# Fitting a nanobody to a bacterial DUF4255 protein

The target is a bacterial DUF4255 domain-containing protein: MTPLDLLEALKAYCEEITKDMRLLVRVQKNSTQAAERPPAVFVGNLPDKESEKKAAPYILLKLLTGKDDNEESICRVRIICVTFSEDKQENYIQCLNLLTRIKTKLLEDVVVDSRFSCQKPIEFIVYDDDLEVYQIGEIMTIWEMQQVERDVRKYLT

The starting binder is a nanobody: QVQLQESGGGLVQAGGSLRLSCKASGITLDDYFLTWYRQAPGKERELVALIDPFGTTYTVDSVKGRFTISRDNVQNTVYLEMNNLKPEDTAVYYCNARNLYSPSSYWGQGTQVTVSS

Computed backbone of the complex, before any changes:
Amino acid sequence: MTPLDLLEALKAYCEEITKDMRLLVRVQKNSTQAAERPPAVFVGNLPDKESEKKAAPYILLKLLTGKDDNEESICRVRIICVTFSEDKQENYIQCLNLLTRIKTKLLEDVVVDSRFSCQKPIEFIVYDDDLEVYQIGEIMTIWEMQQVERDVRKYLT
Amino acid sequence: QVQLQESGGGLVQAGGSLRLSCKASGITLDDYFLTWYRQAPGKERELVALIDPFGTTYTVDSVKGRFTISRDNVQNTVYLEMNNLKPEDTAVYYCNARNLYSPSSYWGQGTQVTVSS
């Protein structure tokens, strides 16, 4: 199992747990566009500029570190959330609700894609930015990757 | 050292046009929220236009249809195209860059725009 496998599983997981969320999207004067949708989810760097789905609200899944030693295999993943509103209070609440949804679901489910175990602590922050219409926050997560050797577990059993 | 430097301001008659530029050094703008603000004498600084890392733009109602923000990541520059300028657009214009991945934010020194009637 690779760090990319984890990130793709997290993408599908985040899409599923947020699919019912209605977050504000900036609309043009032609009022036929939807004003709310679930967040778009991206793995790694920001995608090509040409995608209409990459406007806020969105979630970015970025690998921060990977560590593989004799006792454990761990990945650290940043879950970056960006929301939009012209009302700063509404935007703060939207971003906090999105972060809380993800954090709460990870605490409840623990295991993603039957393969990746989310460890504690799960830390989050809502940034104090001066972007008017954008609110940014993130969740720092720690993931146990399955090890090849199981000698320690076998000894304990 | 990170610097943002605005240019392109000046004196222009009402109905005229200007193009402001903000060139960055010490950082690359690829993953930044880029904003133009303005401050008229005796007034609070106000947002005019913003472009996010994906290229999605926002402009305030008072300049909608007249001002256009854009970015050029190759030249590491953000632009504000200002058309049909009015005396009430007279202000010092500032660019700002905020990183998507961290709370790092940088400001330019400002460029004066003066619109005469």
């Amino acid at each position: 199992m690779t760090p990319l496998d984890l990130l793709e599983a997290l993408k599908a997981y985040c899409e599923e747990i947020t699919k019912d969320m209605r977050l504000l999207v900036r609309v043009q004067k032609n009022s036929t566009q939807a004003a709310e949708r679930p967040p778009a989810v991206f793995v790694g760097n920001l995608p090509d500029k040409e995608s209409e789905k990459k406007a806020a609200p969105y979630i970015l899944l970025k690998l921060l570190t990977g560590k593989d030693d004799n006792e454990e295999s761990i990945c650290r993943v940043r879950i970056i959330c960006v929301t939009f509103s012209e009302d700063k209070q509404e935007n703060y609440i939207q971003c906090l609700n999105l972060l809380t949804r993800i954090k709460t679901k990870l605490l409840e489910d623990v295991v993603v894609d039957s393969r990746f175990s989310c460890q504690k602590p799960i830390e989050f922050i809502v940034y104090d930015d001066d972007l008017e219409v954008y609110q940014i926050g993130e969740i720092m997560t720690i993931w146990e990757m399955q090890q090849v050797e199981r000698d320690v577990r076998k000894y304990l059993t | 050292q990170v610097q943002l430097q605005e240019s392109g301001g000046g004196l222009v008659q009402a109905g005229g046009s200007l193009r402001l530029s903000c060139k960055a050094s010490g950082i690359t703008l690829d993953d930044y929220f880029l904003t133009w603000y303005r401050q008229a004498p005796g007034k609070e600084r106000e947002l005019v236009a913003l472009i996010d890392p994906f290229g999605t733009t926002y402009t305030v109602d008072s300049v909608k249809g007249r001002f256009t923000i854009s970015r050029d990541n190759v030249q590491n520059t953000v632009y504000l195209e200002m058309n049909n300028l009015k005396p009430e657009d007279t202000a010092v214009y500032y660019c700002n860059a905020r990183n998507l991945y961290s709370p790092s934010s940088y400001w330019g020194q400002g460029t004066q725009v003066t619109v005469s009637s």

Numbering runs sequentially along each chain, without an antibody scheme. The site combines target strands, carrying Tyr134 and Ile136, with several loops. One loop holds Asn45 and Leu46, while another, Asp128 to Glu132, is acidic apart from Leu131. All structures and binding outcomes here are computational estimates, and none has been measured.

## CDR3 and the acidic loop

The first mutation, S105R, replaces a CDR3 serine with no consistent target contact. There is reason to expect that it strengthens binding, and it enters the working design, the best so far, on which each new design is built. Arg105 forms a salt bridge with target Asp129 and a hydrogen bond to the Asp128 backbone. Its length and positive charge probably let it engage a loop that serine cannot reach.

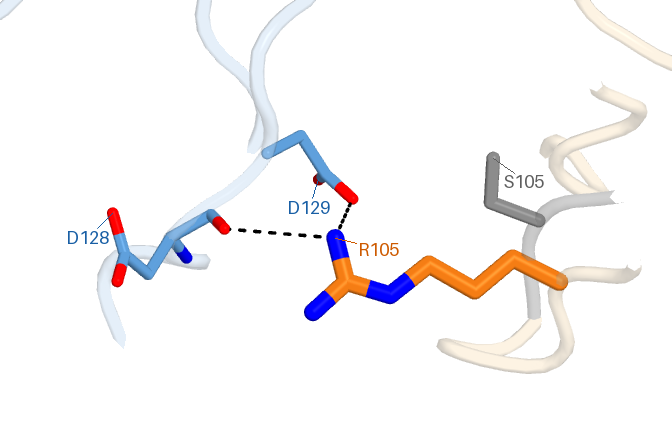
S105R beside target Asp128 and Asp129, with the old side chain gray, the new one orange and target residues blue. Only one of the repeated predictions is pictured each time, with dashes for its possible hydrogen bonds; the description keeps to bonds found in a majority of the models.

## CDR1 and CDR2 across the site

Next, F33W and Y58M come together. Phe33 in CDR1 rests against target Leu131, Tyr134 and Ile136, and Tyr58 in CDR2 against target Glu132 and Val133. The pair's predicted affinity trails far behind that of the working design. No reliable complex emerges. Tryptophan may be too bulky, but this design cannot separate the two mutations.

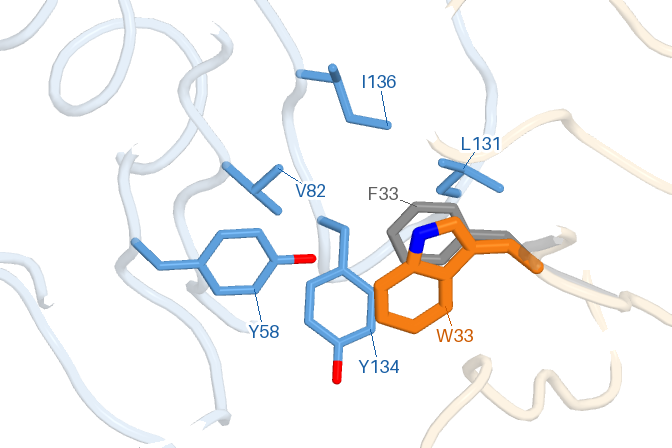
F33W laid onto the earlier pose, with target Tyr58, Val82, Leu131, Tyr134 and Ile136.

F33P alone substitutes proline for the ring on that hydrophobic patch. This binder is predicted to underperform the working design badly, and it cannot be placed with confidence. Proline probably leaves the patch uncovered and may distort the CDR1 backbone.

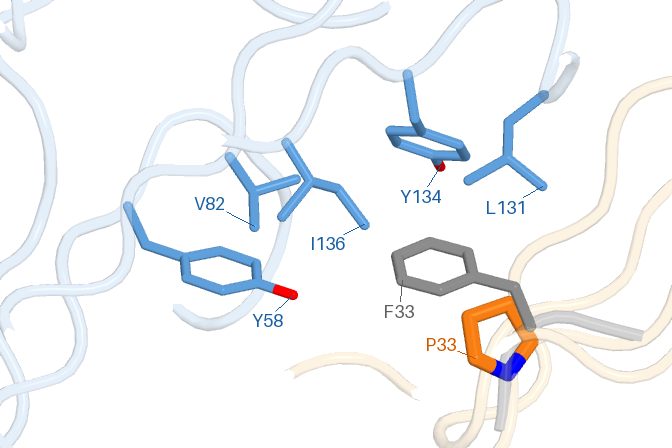
F33P on the earlier pose, with target Tyr58, Val82, Leu131, Tyr134 and Ile136.

Y58H puts a smaller ring where the binder's tyrosine meets target Glu132 and Val133. The computed verdict is little change, so tyrosine stays. His58 touches only Val133, suggesting that the Glu132 contact is dispensable.

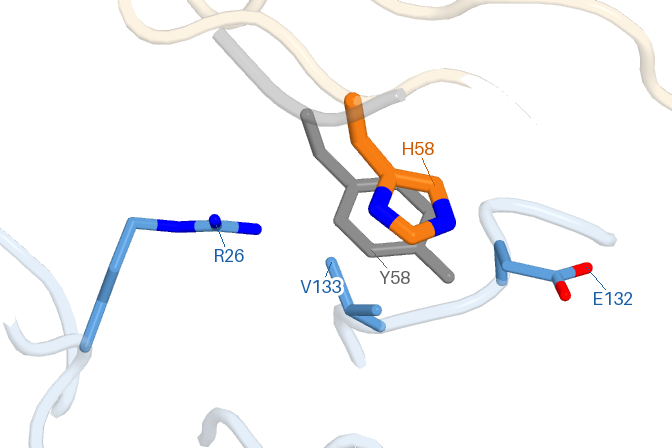
Y58H with target Arg26, Glu132 and Val133.

P53D replaces a CDR2 proline that lies against target Leu46 and hydrogen-bonds through its backbone to target Lys49. We can expect much weaker binding, and the binding geometry is uncertain. A carboxylate probably suits the neighboring leucine poorly, and the loop may need proline's rigidity.

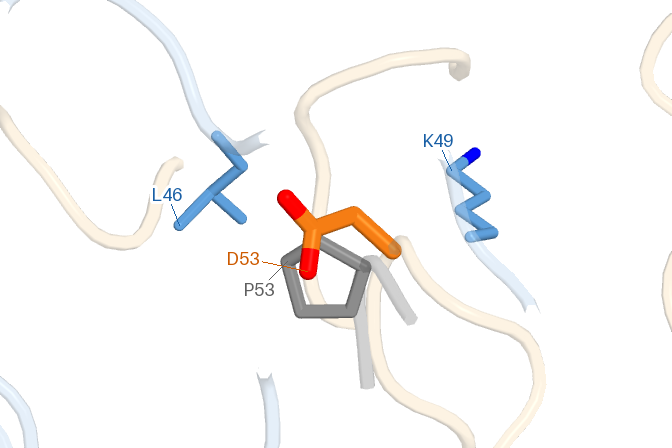
P53D on the earlier pose, with target Leu46 and Lys49.

## CDR2's flank and the CDR3 tip

Y58F removes the hydroxyl from the ring beside target Glu132 and Val133, while S102F enlarges a CDR3 serine that grazes target Arg78. Their combined affinity is modelled as lower than the working design's. Phe58 keeps both contacts and Phe102 packs against Arg78, so the contacts do not explain the loss, and neither mutation can be singled out.

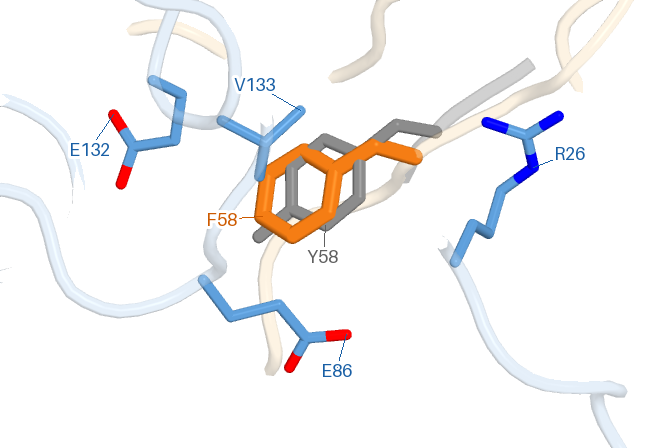
Y58F with target Arg26, Glu86, Glu132 and Val133.

Y101F alters a CDR3 tyrosine that hydrogen-bonds to target Asn45 and the Leu46 backbone, touches Leu60 and Lys62, and bonds to Arg78 through its own backbone. This binder is predicted to roughly match the working design and is not kept. Phe101 loses the first two bonds, retains the other contacts and adds target Ile80. The hydroxyl apparently offers little net benefit.

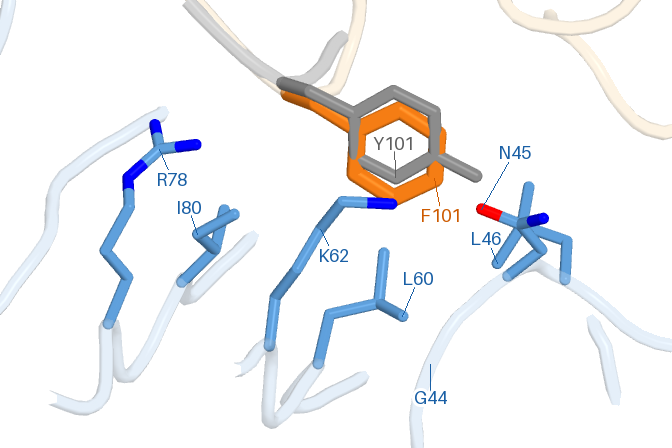
Y101F with target Gly44, Asn45, Leu46, Leu60, Lys62, Arg78 and Ile80.

Another design pairs Y101L, at that same tyrosine, with T56F, at a CDR2 threonine touching target Arg26. The computed verdict is beneficial, and both join the working design. Phe56 lies against target Ala55, and Leu101 keeps the Lys62 contact and the backbone bond to Arg78. Binder Arg105 also adds packing and a hydrogen bond at target Asp129. New nonpolar contact at 56 may help, but either mutation could be responsible.

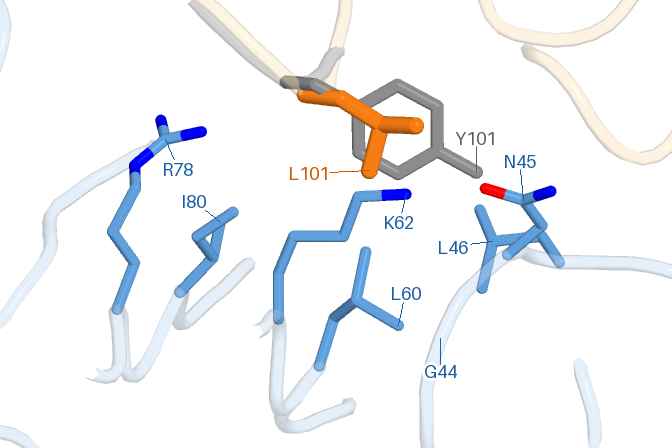
Y101L with target Gly44, Asn45, Leu46, Leu60, Lys62, Arg78 and Ile80.

Y58K exchanges the binder's ring on target Glu132 and Val133 for a flexible, positive side chain. There is reason to expect far weaker binding, with no dependable arrangement of the complex. Since histidine is tolerated, a flat ring may matter more here than a charge opposite to Glu132.

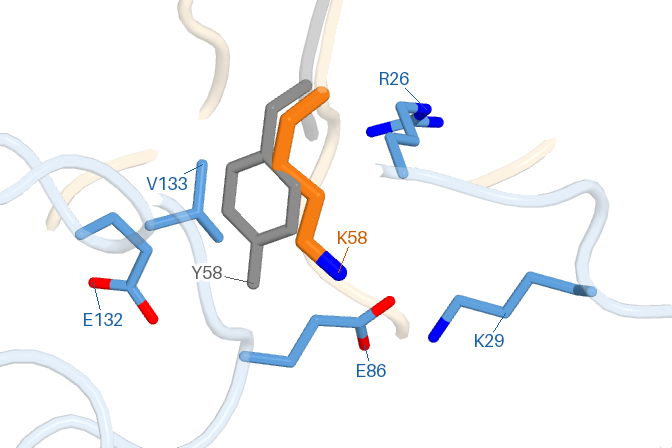
Y58K on the earlier pose, with target Arg26, Lys29, Glu86, Glu132 and Val133.

## Around target Leu131 and Tyr134

T35S trims a methyl group from a CDR1 threonine that only brushes target Leu131. The predicted affinity falls far below the working design's. Ser35 makes no lasting contact, and packing shifts elsewhere: binder Arg98 trades target Ile136 for Leu131, binder Tyr58 trades Glu132 for Arg26, and binder Leu100 leaves the target's Tyr58. The methyl may brace neighboring side chains, though its own contact hardly explains so large a loss.

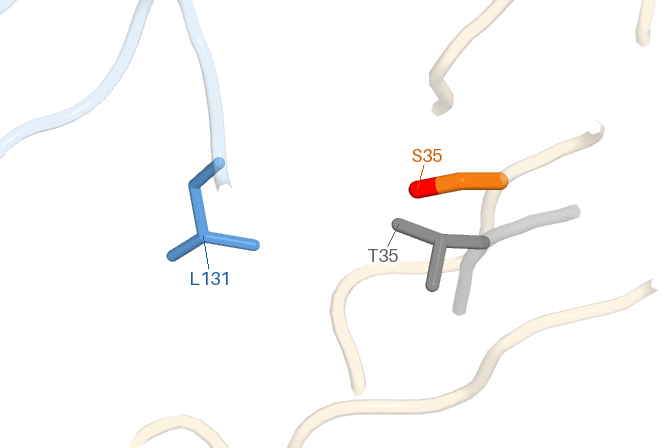
T35S with target Leu131.

F33V puts a small, branched side chain where phenylalanine covers target Leu131, Tyr134 and Ile136. This binder is expected to fall well short of the working design, and its placement is unresolved. Valine is probably too short to span the patch.

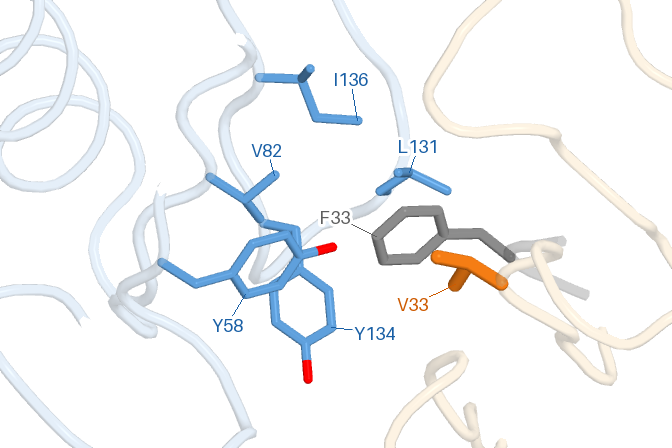
F33V on the earlier pose, with target Tyr58, Val82, Leu131, Tyr134 and Ile136.

F33Y keeps the ring that meets those residues and adds a hydroxyl. The computed verdict is strongly detrimental, with no trustworthy complex to inspect. The patch may offer neither room nor a partner for a polar group.

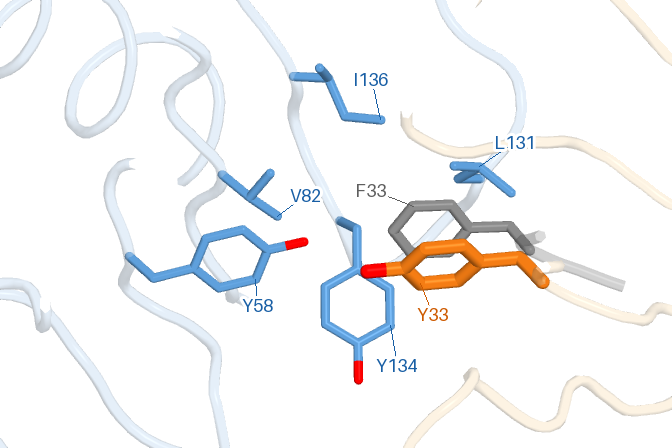
F33Y on the earlier pose, with target Tyr58, Val82, Leu131, Tyr134 and Ile136.

F33L offers the same patch a sizeable aliphatic side chain. We can expect binding to weaken greatly, and no convincing bound structure appears. Taken together, the substitutions suggest that this spot requires phenylalanine's size, flatness and nonpolar edge.

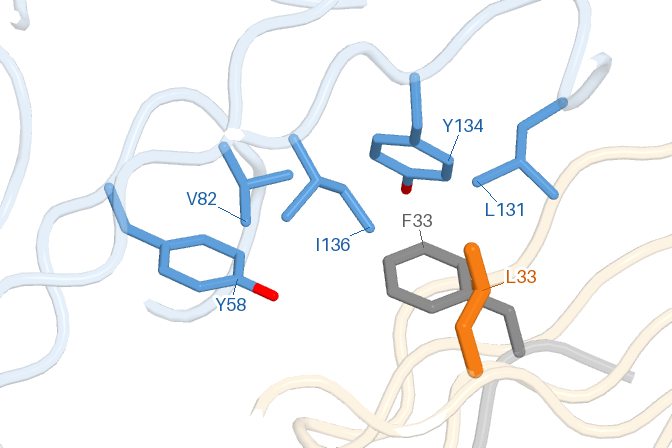
F33L on the earlier pose, with target Tyr58, Val82, Leu131, Tyr134 and Ile136.

D52H replaces a CDR2 aspartate that touches and hydrogen-bonds to target Tyr134. Its modelled affinity trails the working design's by a wide margin. His52 still touches Tyr134 and gains packing and hydrogen bonds with target Ala55 and Tyr58, but the bond to Tyr134 disappears. That bond, or aspartate's compact shape and charge, may be worth more than the added contacts.

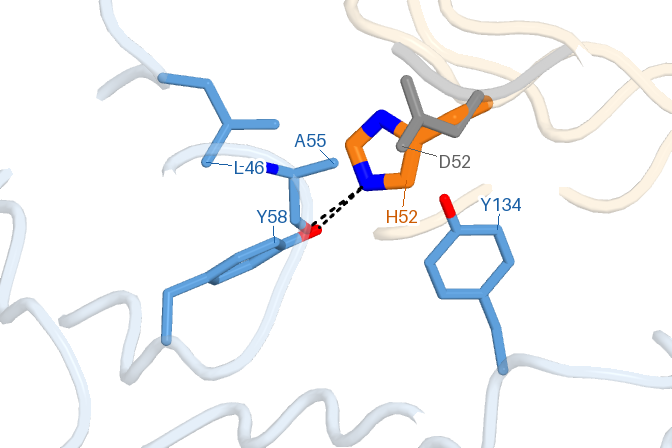
D52H with target Leu46, Ala55, Tyr58 and Tyr134.

## CDR1 and the target's Asn45 loop

D31Y changes a CDR1 aspartate that lightly touches target Asn45 and Leu46. This binder is predicted to outbind the working design and replaces it. Tyr31 packs against both residues and hydrogen-bonds to Asn45, probably filling space that aspartate leaves open. Binder Phe54 and Phe56 gain contacts with target Lys53 and Lys54 respectively, although Arg105 loses contacts with Asp129.

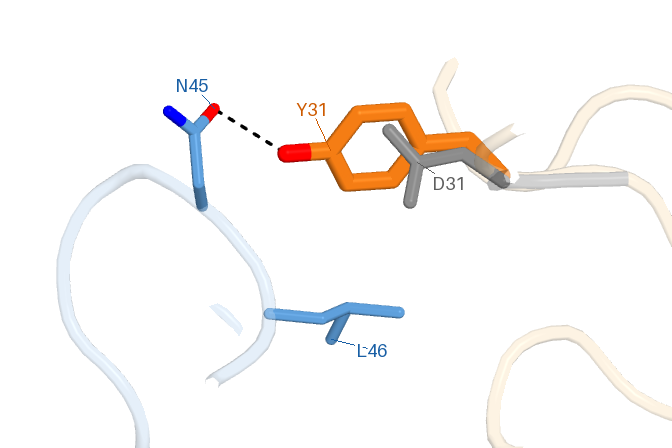
D31Y with target Asn45 and Leu46.

## The whole interface

The best design carries D31Y, T56F, Y101L and S105R. Its interface is modelled with confidence, and it is predicted to bind far better than the starting nanobody.

Its sequence is: QVQLQESGGGLVQAGGSLRLSCKASGITLDYYFLTWYRQAPGKERELVALIDPFGFTYTVDSVKGRFTISRDNVQNTVYLEMNNLKPEDTAVYYCNARNLLSPSRYWGQGTQVTVSS

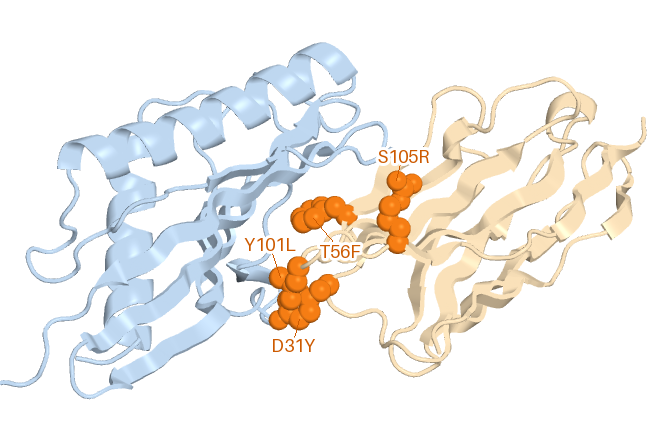
The final complex, with the target pale blue, the binder pale orange and the side chains that differ from the start as orange spheres.

The predictions favor a binder that keeps Phe33 on target Leu131, Tyr134 and Ile136, Asp52 bonded to Tyr134, Pro53 against Leu46, and threonine at 35. Binder position 58 appears to want a ring, either tyrosine or histidine. Binder Phe54 packs broadly and Arg98 forms a salt bridge with target Asp129, though neither is tested by mutation.

Around this core, the predictions favor tyrosine at 31, arginine at 105 near the acidic loop, and Phe56 together with Leu101. They argue against replacing Phe33, even conservatively, and against serine at 35, histidine at 52, aspartate at 53, lysine at 58, or phenylalanines paired at 58 and 102.